# Substitutions in a minibinder against glycine cleavage system H protein

The target was the glycine cleavage system H protein from Bacteroidota.

Target sequence: MELPKDLHYFKEHTWVRIENKTATVGITAFAQKELGEIVYVDLPNVNHNFKQDEVFGSVEAIKTVSDLFMPLSGKIIETNEQLLKEPTLVNSNPFDNGWMVKIEIEDLRETENLLTAEQYAQLNN

Starting binder sequence: SMSPYERREFQKHLAKKLKRTERMIEATKREIKEAEGDGKNVEYLKLKLEGLKKLRKLIKEAMAQ

In silico complex, binder last:
Amino acid sequence: MELPKDLHYFKEHTWVRIENKTATVGITAFAQKELGEIVYVDLPNVNHNFKQDEVFGSVEAIKTVSDLFMPLSGKIIETNEQLLKEPTLVNSNPFDNGWMVKIEIEDLRETENLLTAEQYAQLNN
Amino acid sequence: SMSPYERREFQKHLAKKLKRTERMIEATKREIKEAEGDGKNVEYLKLKLEGLKKLRKLIKEAMAQ
């Protein structure tokens, strides 16, 4: 499974799609493959604020649970409600329909702490 | 197949996960009750509760194996 080159990545296995002052966040194909089938995704309420590297939610599989780490500081403006009905979208389409939250970015300078697809791939080899 | 030790450790993991899931279910029920008392829409919270109940069911099924 390829890492989209147009995304930014975080050391704790989240990806980020930045559009102006907003970002869409999900987990990488690597992360979901290691977890197995996702049966529940625990996401925060809209309007909550999180700092970079803070836990904002979790993904639940039968054998494991994995924390979700925020790649950029920001306020939750939207959650993917489809994941309440079909959490396996995280497995089947992690970089698109399996997105988790959208945030209003607090500090765009934090993007300097994100990884390119190549850097993320090297870190996880 | 798992050793008896590995099976016992997996059962401990599932028990912890079940207990956590039960707490999340109860918390979500309280959120629904509070939102209904405030006259707020509870559709999102009810979907969350249904997902948690499904997780609980799957954990219990795994523990029975």

All structures and effects on binding described here were computed predictions, not laboratory measurements.

## Lys17Arg + Arg20Gln

This pair of substitutions in the binder's first helix was predicted to be neutral. Arg17 kept the lysine's salt bridge to target Glu60 and still hydrogen-bonded to the nearby backbone. Gln20 gave up the arginine's bonds to target Ser58 and Glu60, and binder His13 stopped resting against target Lys63. A gain at one position may have offset a loss at the other. The starting design remained the parent.

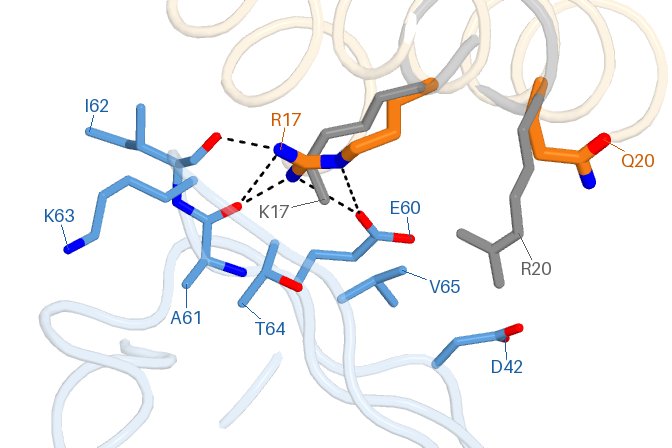
Lys17Arg + Arg20Gln near target Asp42 and Glu60 through Val65, with old side chains in gray, new ones in orange and target residues in blue. Throughout, dashed lines are the polar contacts of just the one model drawn; the text goes by what most predictions agree on, which may be fewer bonds.

## Leu47Trp

Leu47Trp, in the second helix, was expected to hurt binding and was not kept. The leucine had lain against target Leu84 and Lys85, both helical residues. The mutant could not be placed reliably on the target, so the idea that an indole was too bulky there remained an inference.

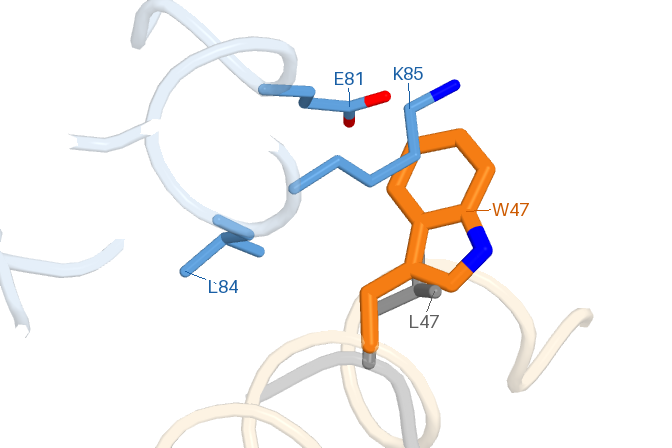
Leu47Trp beside target Glu81, Leu84 and Lys85.

## Tyr44Trp

Tyr44Trp was predicted to be beneficial, and this mutant became the parent. From the second helix, the tyrosine had touched target Glu81 and Leu84. Tryptophan kept both and also reached Asn45 in a target loop. Its broader ring presumably covered enough extra surface to outweigh the contacts lost between binder Lys17, Met24 and Leu55 and target Thr64, Asp42 and Glu60, respectively.

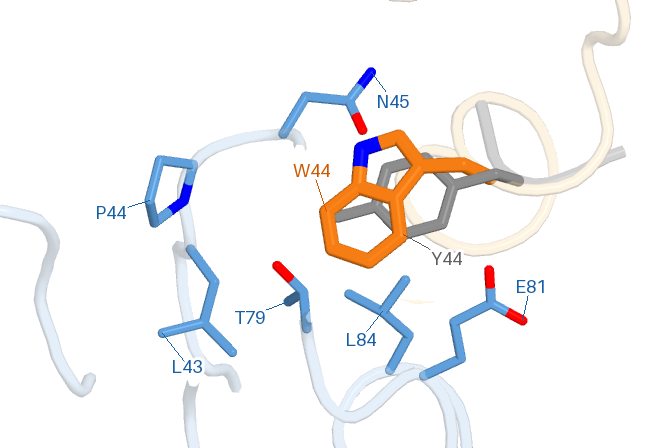
Tyr44Trp among target Leu43, Asn45, Thr79, Glu81 and Leu84.

## Met24Gln + Gly51Phe

Together, Met24Gln and Gly51Phe were predicted to be severely damaging. In the parent, Met24 had only grazed target Tyr40 and Asp42, and Gly51 had lightly touched target Tyr40 and Leu84. No dependable complex emerged for the mutant. A phenyl ring in place of a single hydrogen may have held the proteins apart, although the glutamine could also have contributed.

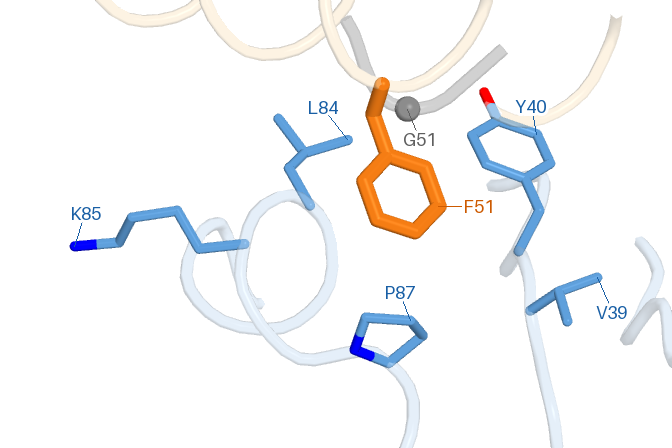
Gly51Phe facing target Val39, Tyr40, Leu84 and Lys85.

## Lys19Ala + Leu52Arg

The Lys19Ala + Leu52Arg combination was predicted to be strongly deleterious. Binder Lys19 had no lasting partner on the target, whereas Leu52 had leaned on target Tyr40. Placing a charge at that nonpolar contact seemed the likelier cause, but the mutant's binding geometry was uncertain and neither substitution was tried alone.

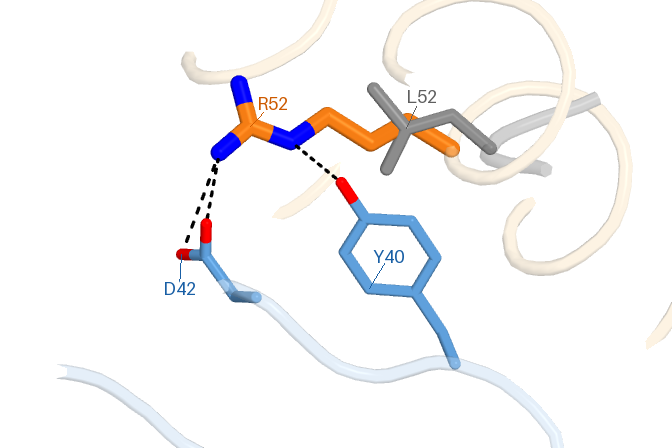
Leu52Arg next to target Tyr40 and Asp42.

## Arg20Lys

Arg20Lys was expected to hurt binding greatly. Lysine preserved the salt bridge to target Glu60, and binder Lys17 and Leu55 even regained their contacts with target Thr64 and Glu60, respectively. The contacts therefore did not explain the result. Arginine's flat guanidinium group offers more hydrogen-bond donors than lysine's amine, which may have mattered; conserving the charge was not enough.

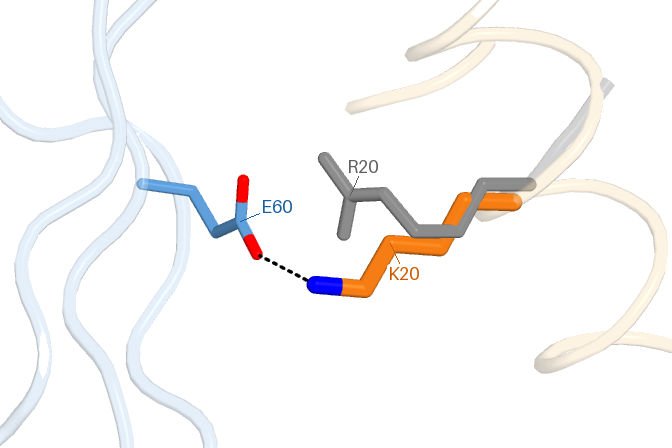
Arg20Lys opposite target Glu60.

## Arg20Met + Leu55Phe

Arg20Met with Leu55Phe was predicted to be deleterious, leaving the Tyr44Trp mutant as the parent. Met20 lost the salt bridge to target Glu60 and found no other partner. Phe55 kept the leucine's contacts with target Val39 and Tyr40 and extended to Glu60. The penalty was milder than for Arg20Lys, so either the larger ring offered some compensation or methionine was less costly than lysine.

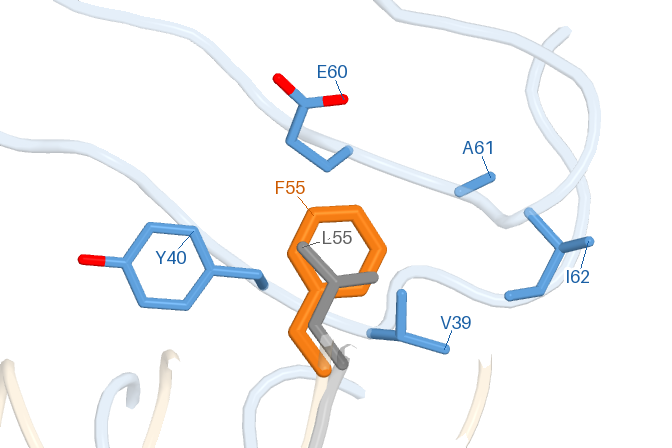
Leu55Phe near target Val39, Tyr40 and Glu60.

## Lys17Tyr

Lys17Tyr was predicted to be highly advantageous. The lysine had formed a salt bridge with target Glu60, bonded to the backbone of Ala61 and touched Ile62. Tyrosine exchanged the salt bridge for a hydrogen bond, kept the other two contacts, and added packing against target Glu60 and Val65. A rigid ring with a polar tip apparently suited this patch, where a carboxylate lay beside aliphatic side chains. The new parent carried Tyr17 and Trp44.

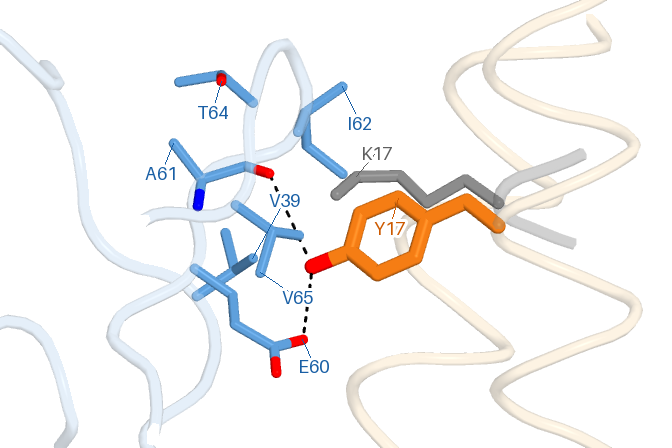
Lys17Tyr among target Glu60, Ala61, Ile62 and Val65.

## His13Glu

Replacing His13 with glutamate was predicted to be very damaging. From the first helix, the histidine had hydrogen-bonded to the backbone of target Ile62 and Lys63 and lain along Lys63. The mutant had no trustworthy pose. A carboxylate cannot donate hydrogen bonds as an imidazole can, so glutamate may have been a poor match for this loop despite the nearby positive charge.

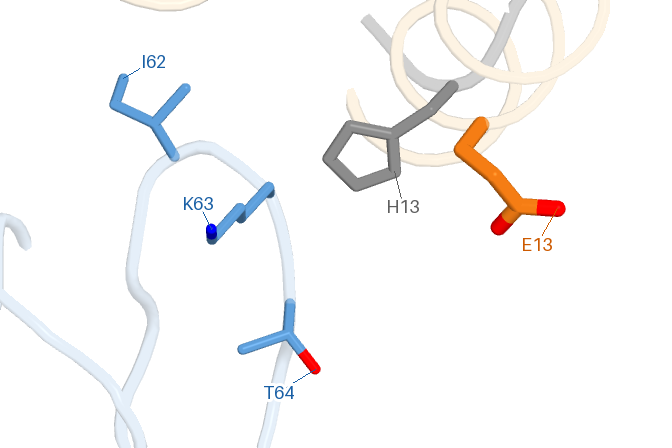
His13Glu at target loop residues Ile62, Lys63 and Thr64.

## Gly51Asp + Ile59Glu

These two substitutions in the second helix were expected to hurt badly. Gly51 had sat at the edge of contact with target Tyr40 and Leu84, as had Ile59 with target Ile62. The mutant's placement was unresolved. Either new carboxylate could have been costly to strip of water against such nonpolar neighbours.

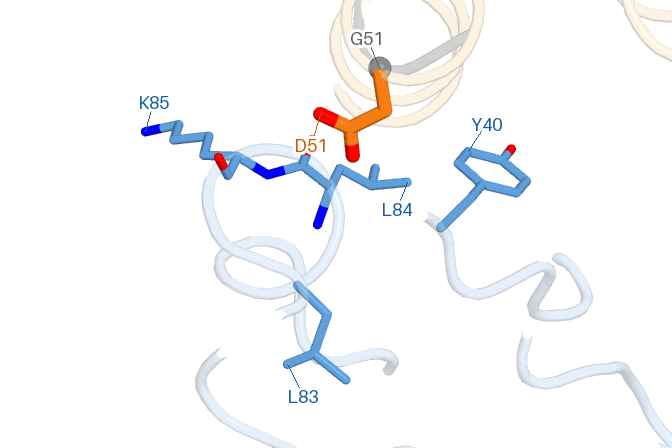
Gly51Asp laid onto the parent's pose, near target Tyr40, Leu84 and Lys85.

## Leu52Ile + Leu55Ala

Leu52Ile + Leu55Ala was predicted to be highly deleterious. Ile52 still met target Tyr40, but Ala55 lost that residue and reached only target Val39. Although binder Met24 now touched Tyr40, Phe10 parted from target Lys63 and Tyr17 lost its hydrogen bond to target Glu60. Thinner packing over the target strand may have loosened neighbouring contacts, though a cost from the β-branched isoleucine could not be excluded.

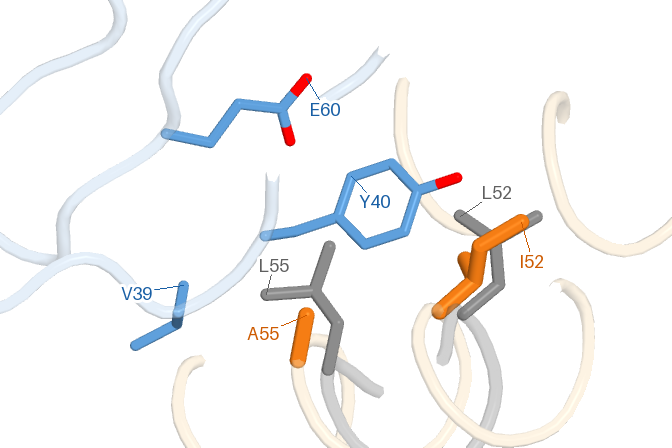
Leu52Ile + Leu55Ala over target Val39, Tyr40 and Glu60.

## Leu14Asp

The single substitution Leu14Asp was predicted to be severely damaging. Leu14 had merely brushed target Ile62, so lost contact alone hardly accounted for the effect, and the mutant gave no reliable complex to inspect. Aspartate, a poor helix former, may have destabilized the first helix or brought charge into a sheltered, nonpolar space.

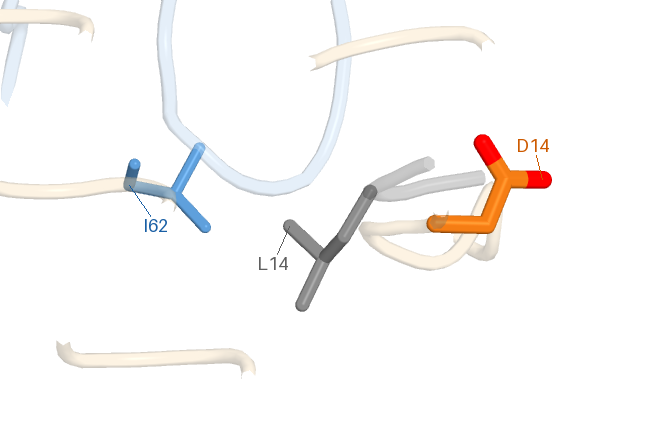
Leu14Asp superimposed on the parent's pose, beside target Ile62.

## Leu14Met + Gly51Leu

Combining Leu14Met with Gly51Leu was expected to hurt a great deal. Both original residues had made only marginal contact, Leu14 with target Ile62 and Gly51 with target Tyr40 and Leu84, and the mutant's orientation was uncertain. Leucine, aspartate and phenylalanine at position 51 had each accompanied a large predicted loss. This suggested limited room, although each came with a second substitution.

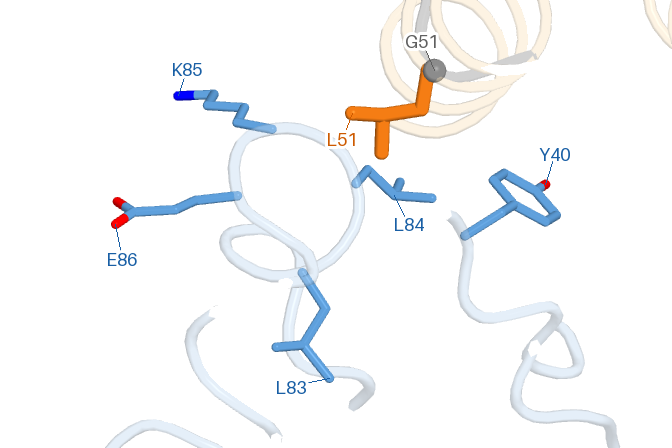
Gly51Leu laid onto the parent's pose, facing target Tyr40 and Leu83 through Glu86.

## His13Tyr + Lys48Leu

His13Tyr + Lys48Leu was predicted to be strongly deleterious. His13 had held the backbone of target Ile62 and Lys63, while Lys48 had formed a salt bridge with target Asp42 and lain against Leu84. Leucine could not supply that ion pair, and tyrosine may have been too long to reproduce the histidine's bonds. With no credible pose and no single mutants, the two effects could not be separated.

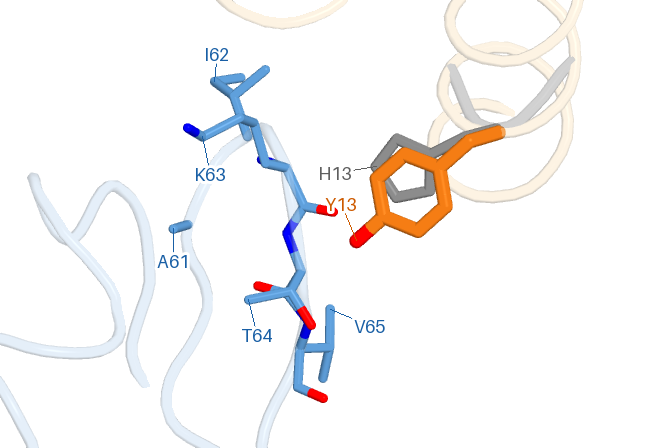
His13Tyr superimposed on the parent's pose, along target Ala61 through Val65.

## Arg20Glu + Leu55Val

Pairing Arg20Glu with Leu55Val was predicted to be very damaging. Glu20 made no stable contact and was plausibly repelled by target Glu60, the arginine's former partner. Val55 still touched target Val39 and Tyr40, although with less nonpolar surface to offer. Elsewhere, binder Tyr17 lost its bond to the backbone of target Ala61, and Trp44 came away from target Leu84.

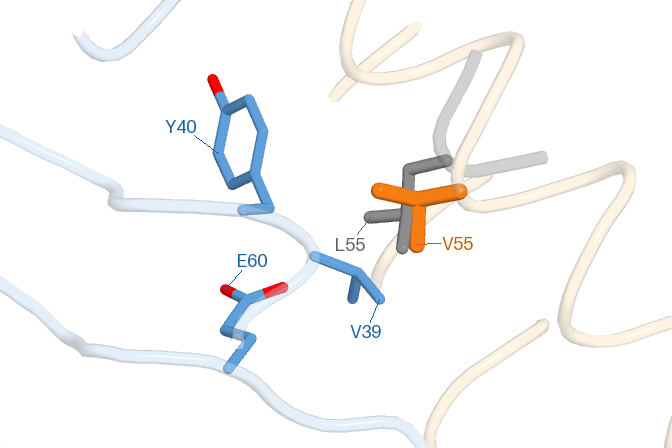
Leu55Val, one substitution of the pair, near target Val39, Tyr40 and Glu60.

## Tyr17His

Tyr17His was expected to hurt binding severely. Histidine kept a hydrogen bond to target Glu60 and contact with Ile62 and Val65, but no longer packed against Glu60, and its backbone bond moved from Ala61 to Ile62. Other contacts were both gained and lost, among the losses the bond from binder His13 to target Ile62. The shorter ring perhaps filled the site less well, though these shifts only partly explained so large an effect.

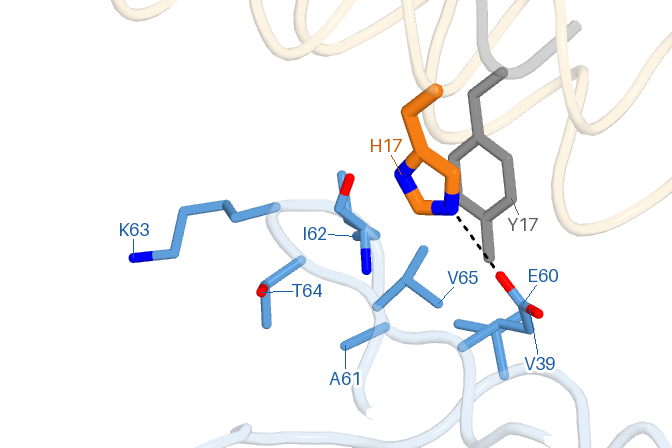
Tyr17His among target Glu60, Ala61, Ile62 and Val65.

## Tyr17Ala

Truncating Tyr17 to alanine was predicted to be highly deleterious. The methyl group retained none of the tyrosine's contacts with target Glu60, Ala61, Ile62 and Val65. Binder Leu55 and Leu58 picked up target Glu60 and Ile62, respectively, but evidently could not replace the phenol. The Lys17Tyr + Tyr44Trp design remained the parent.

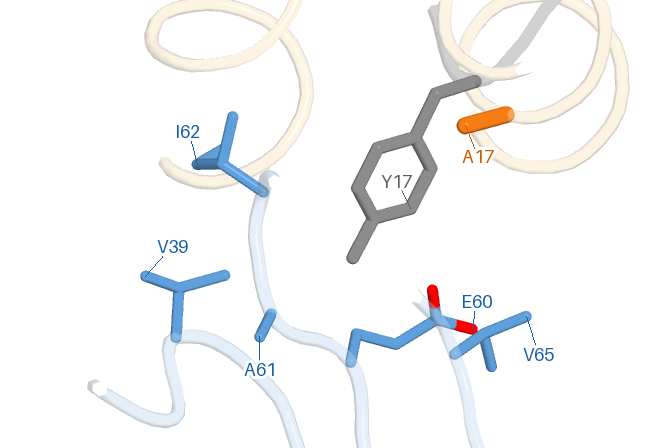
Tyr17Ala opposite target Val39, Glu60, Ala61, Ile62 and Val65.

## Asn41Met + Gly51Ala

Asn41Met + Gly51Ala was expected to help, and both substitutions passed into the parent. Met41 reached target Asn45, where the asparagine had made no regular contact, and Ala51 settled against target Tyr40 and Leu84, which glycine had scarcely touched. Binder Glu31 gained a hydrogen bond to Asn45, while Trp44 traded its packing on that residue for a hydrogen bond and also met target Thr79. A helix-favoring methyl group may have been just enough to fill the gap at position 51, but neither substitution could be credited alone.

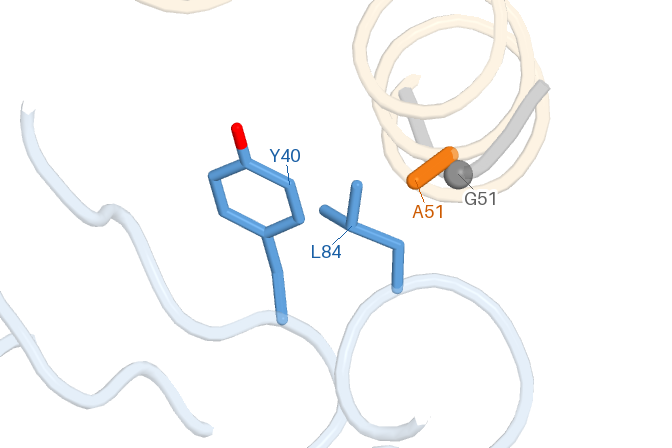
Gly51Ala facing target Tyr40 and Leu84.

## Leu55Val

On its own, Leu55Val was predicted to be damaging, and it was not retained. Valine still contacted target Val39 and Tyr40, but binder Glu31 and Met41 both lost target Asn45, and Trp44 lost target Leu43. The shorter, β-branched side chain may have altered how the second helix sat, with consequences several turns away.

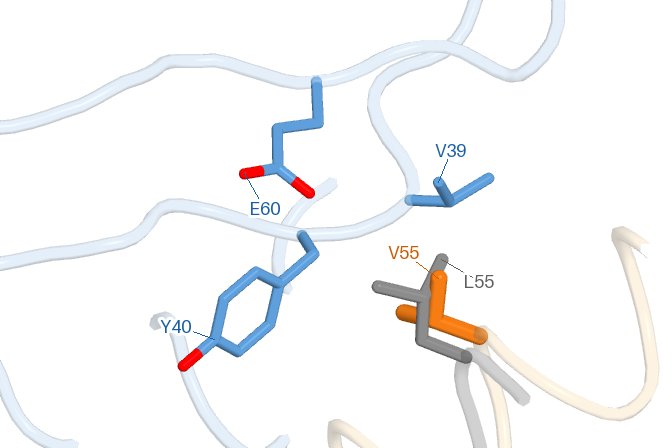
Leu55Val over target Val39, Tyr40 and Glu60.

## The final design and the target's preferences

The best design carried Lys17Tyr + Asn41Met + Tyr44Trp + Gly51Ala. It was predicted to bind far better than the starting design, with a confidently modelled interface.

Final binder sequence: SMSPYERREFQKHLAKYLKRTERMIEATKREIKEAEGDGKMVEWLKLKLEALKKLRKLIKEAMAQ

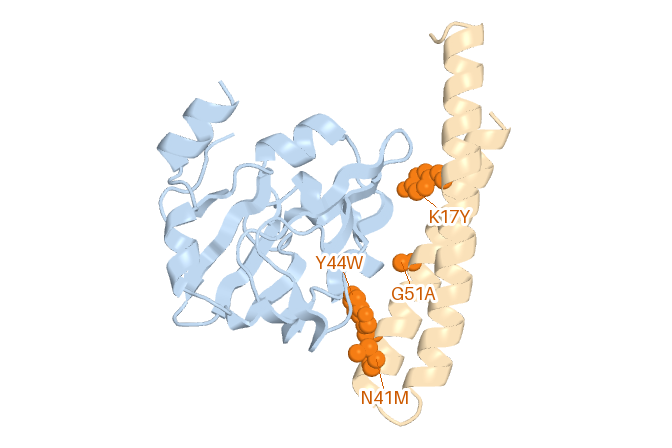
The whole final complex, with the target in pale blue, the binder in pale orange and side chains that differ from the start as orange spheres.

On the binder's first helix, the predictions favored specific hydrogen-bonding groups facing target Glu60 and the loop after it. Position 17 did best with tyrosine, which combined a bond to Glu60 with packing against Ile62 and Val65; lysine, histidine and alanine fell far short. Position 20 favored arginine, which spanned target Ser58 and Glu60, and position 13 favored histidine against the loop backbone, with Phe10 packed alongside.

On the second helix, they favored nonpolar side chains matched to the available room: tryptophan at 44 between target Asn45 and Leu84, leucine at 47 against the target helix, and leucines at 52 and 55 over target Val39 and Tyr40, flanked by the unvaried Leu58. Support for a small alanine at 51, methionine at 41, Leu52 and the salt bridge from Lys48 to target Asp42 came only from paired substitutions.

The predictions disfavored acidic residues at 13 and 14, lysine at 20, tryptophan at 47 and shorter side chains at 55. Less directly, they also argued against a charge at 52 and anything larger than alanine at 51.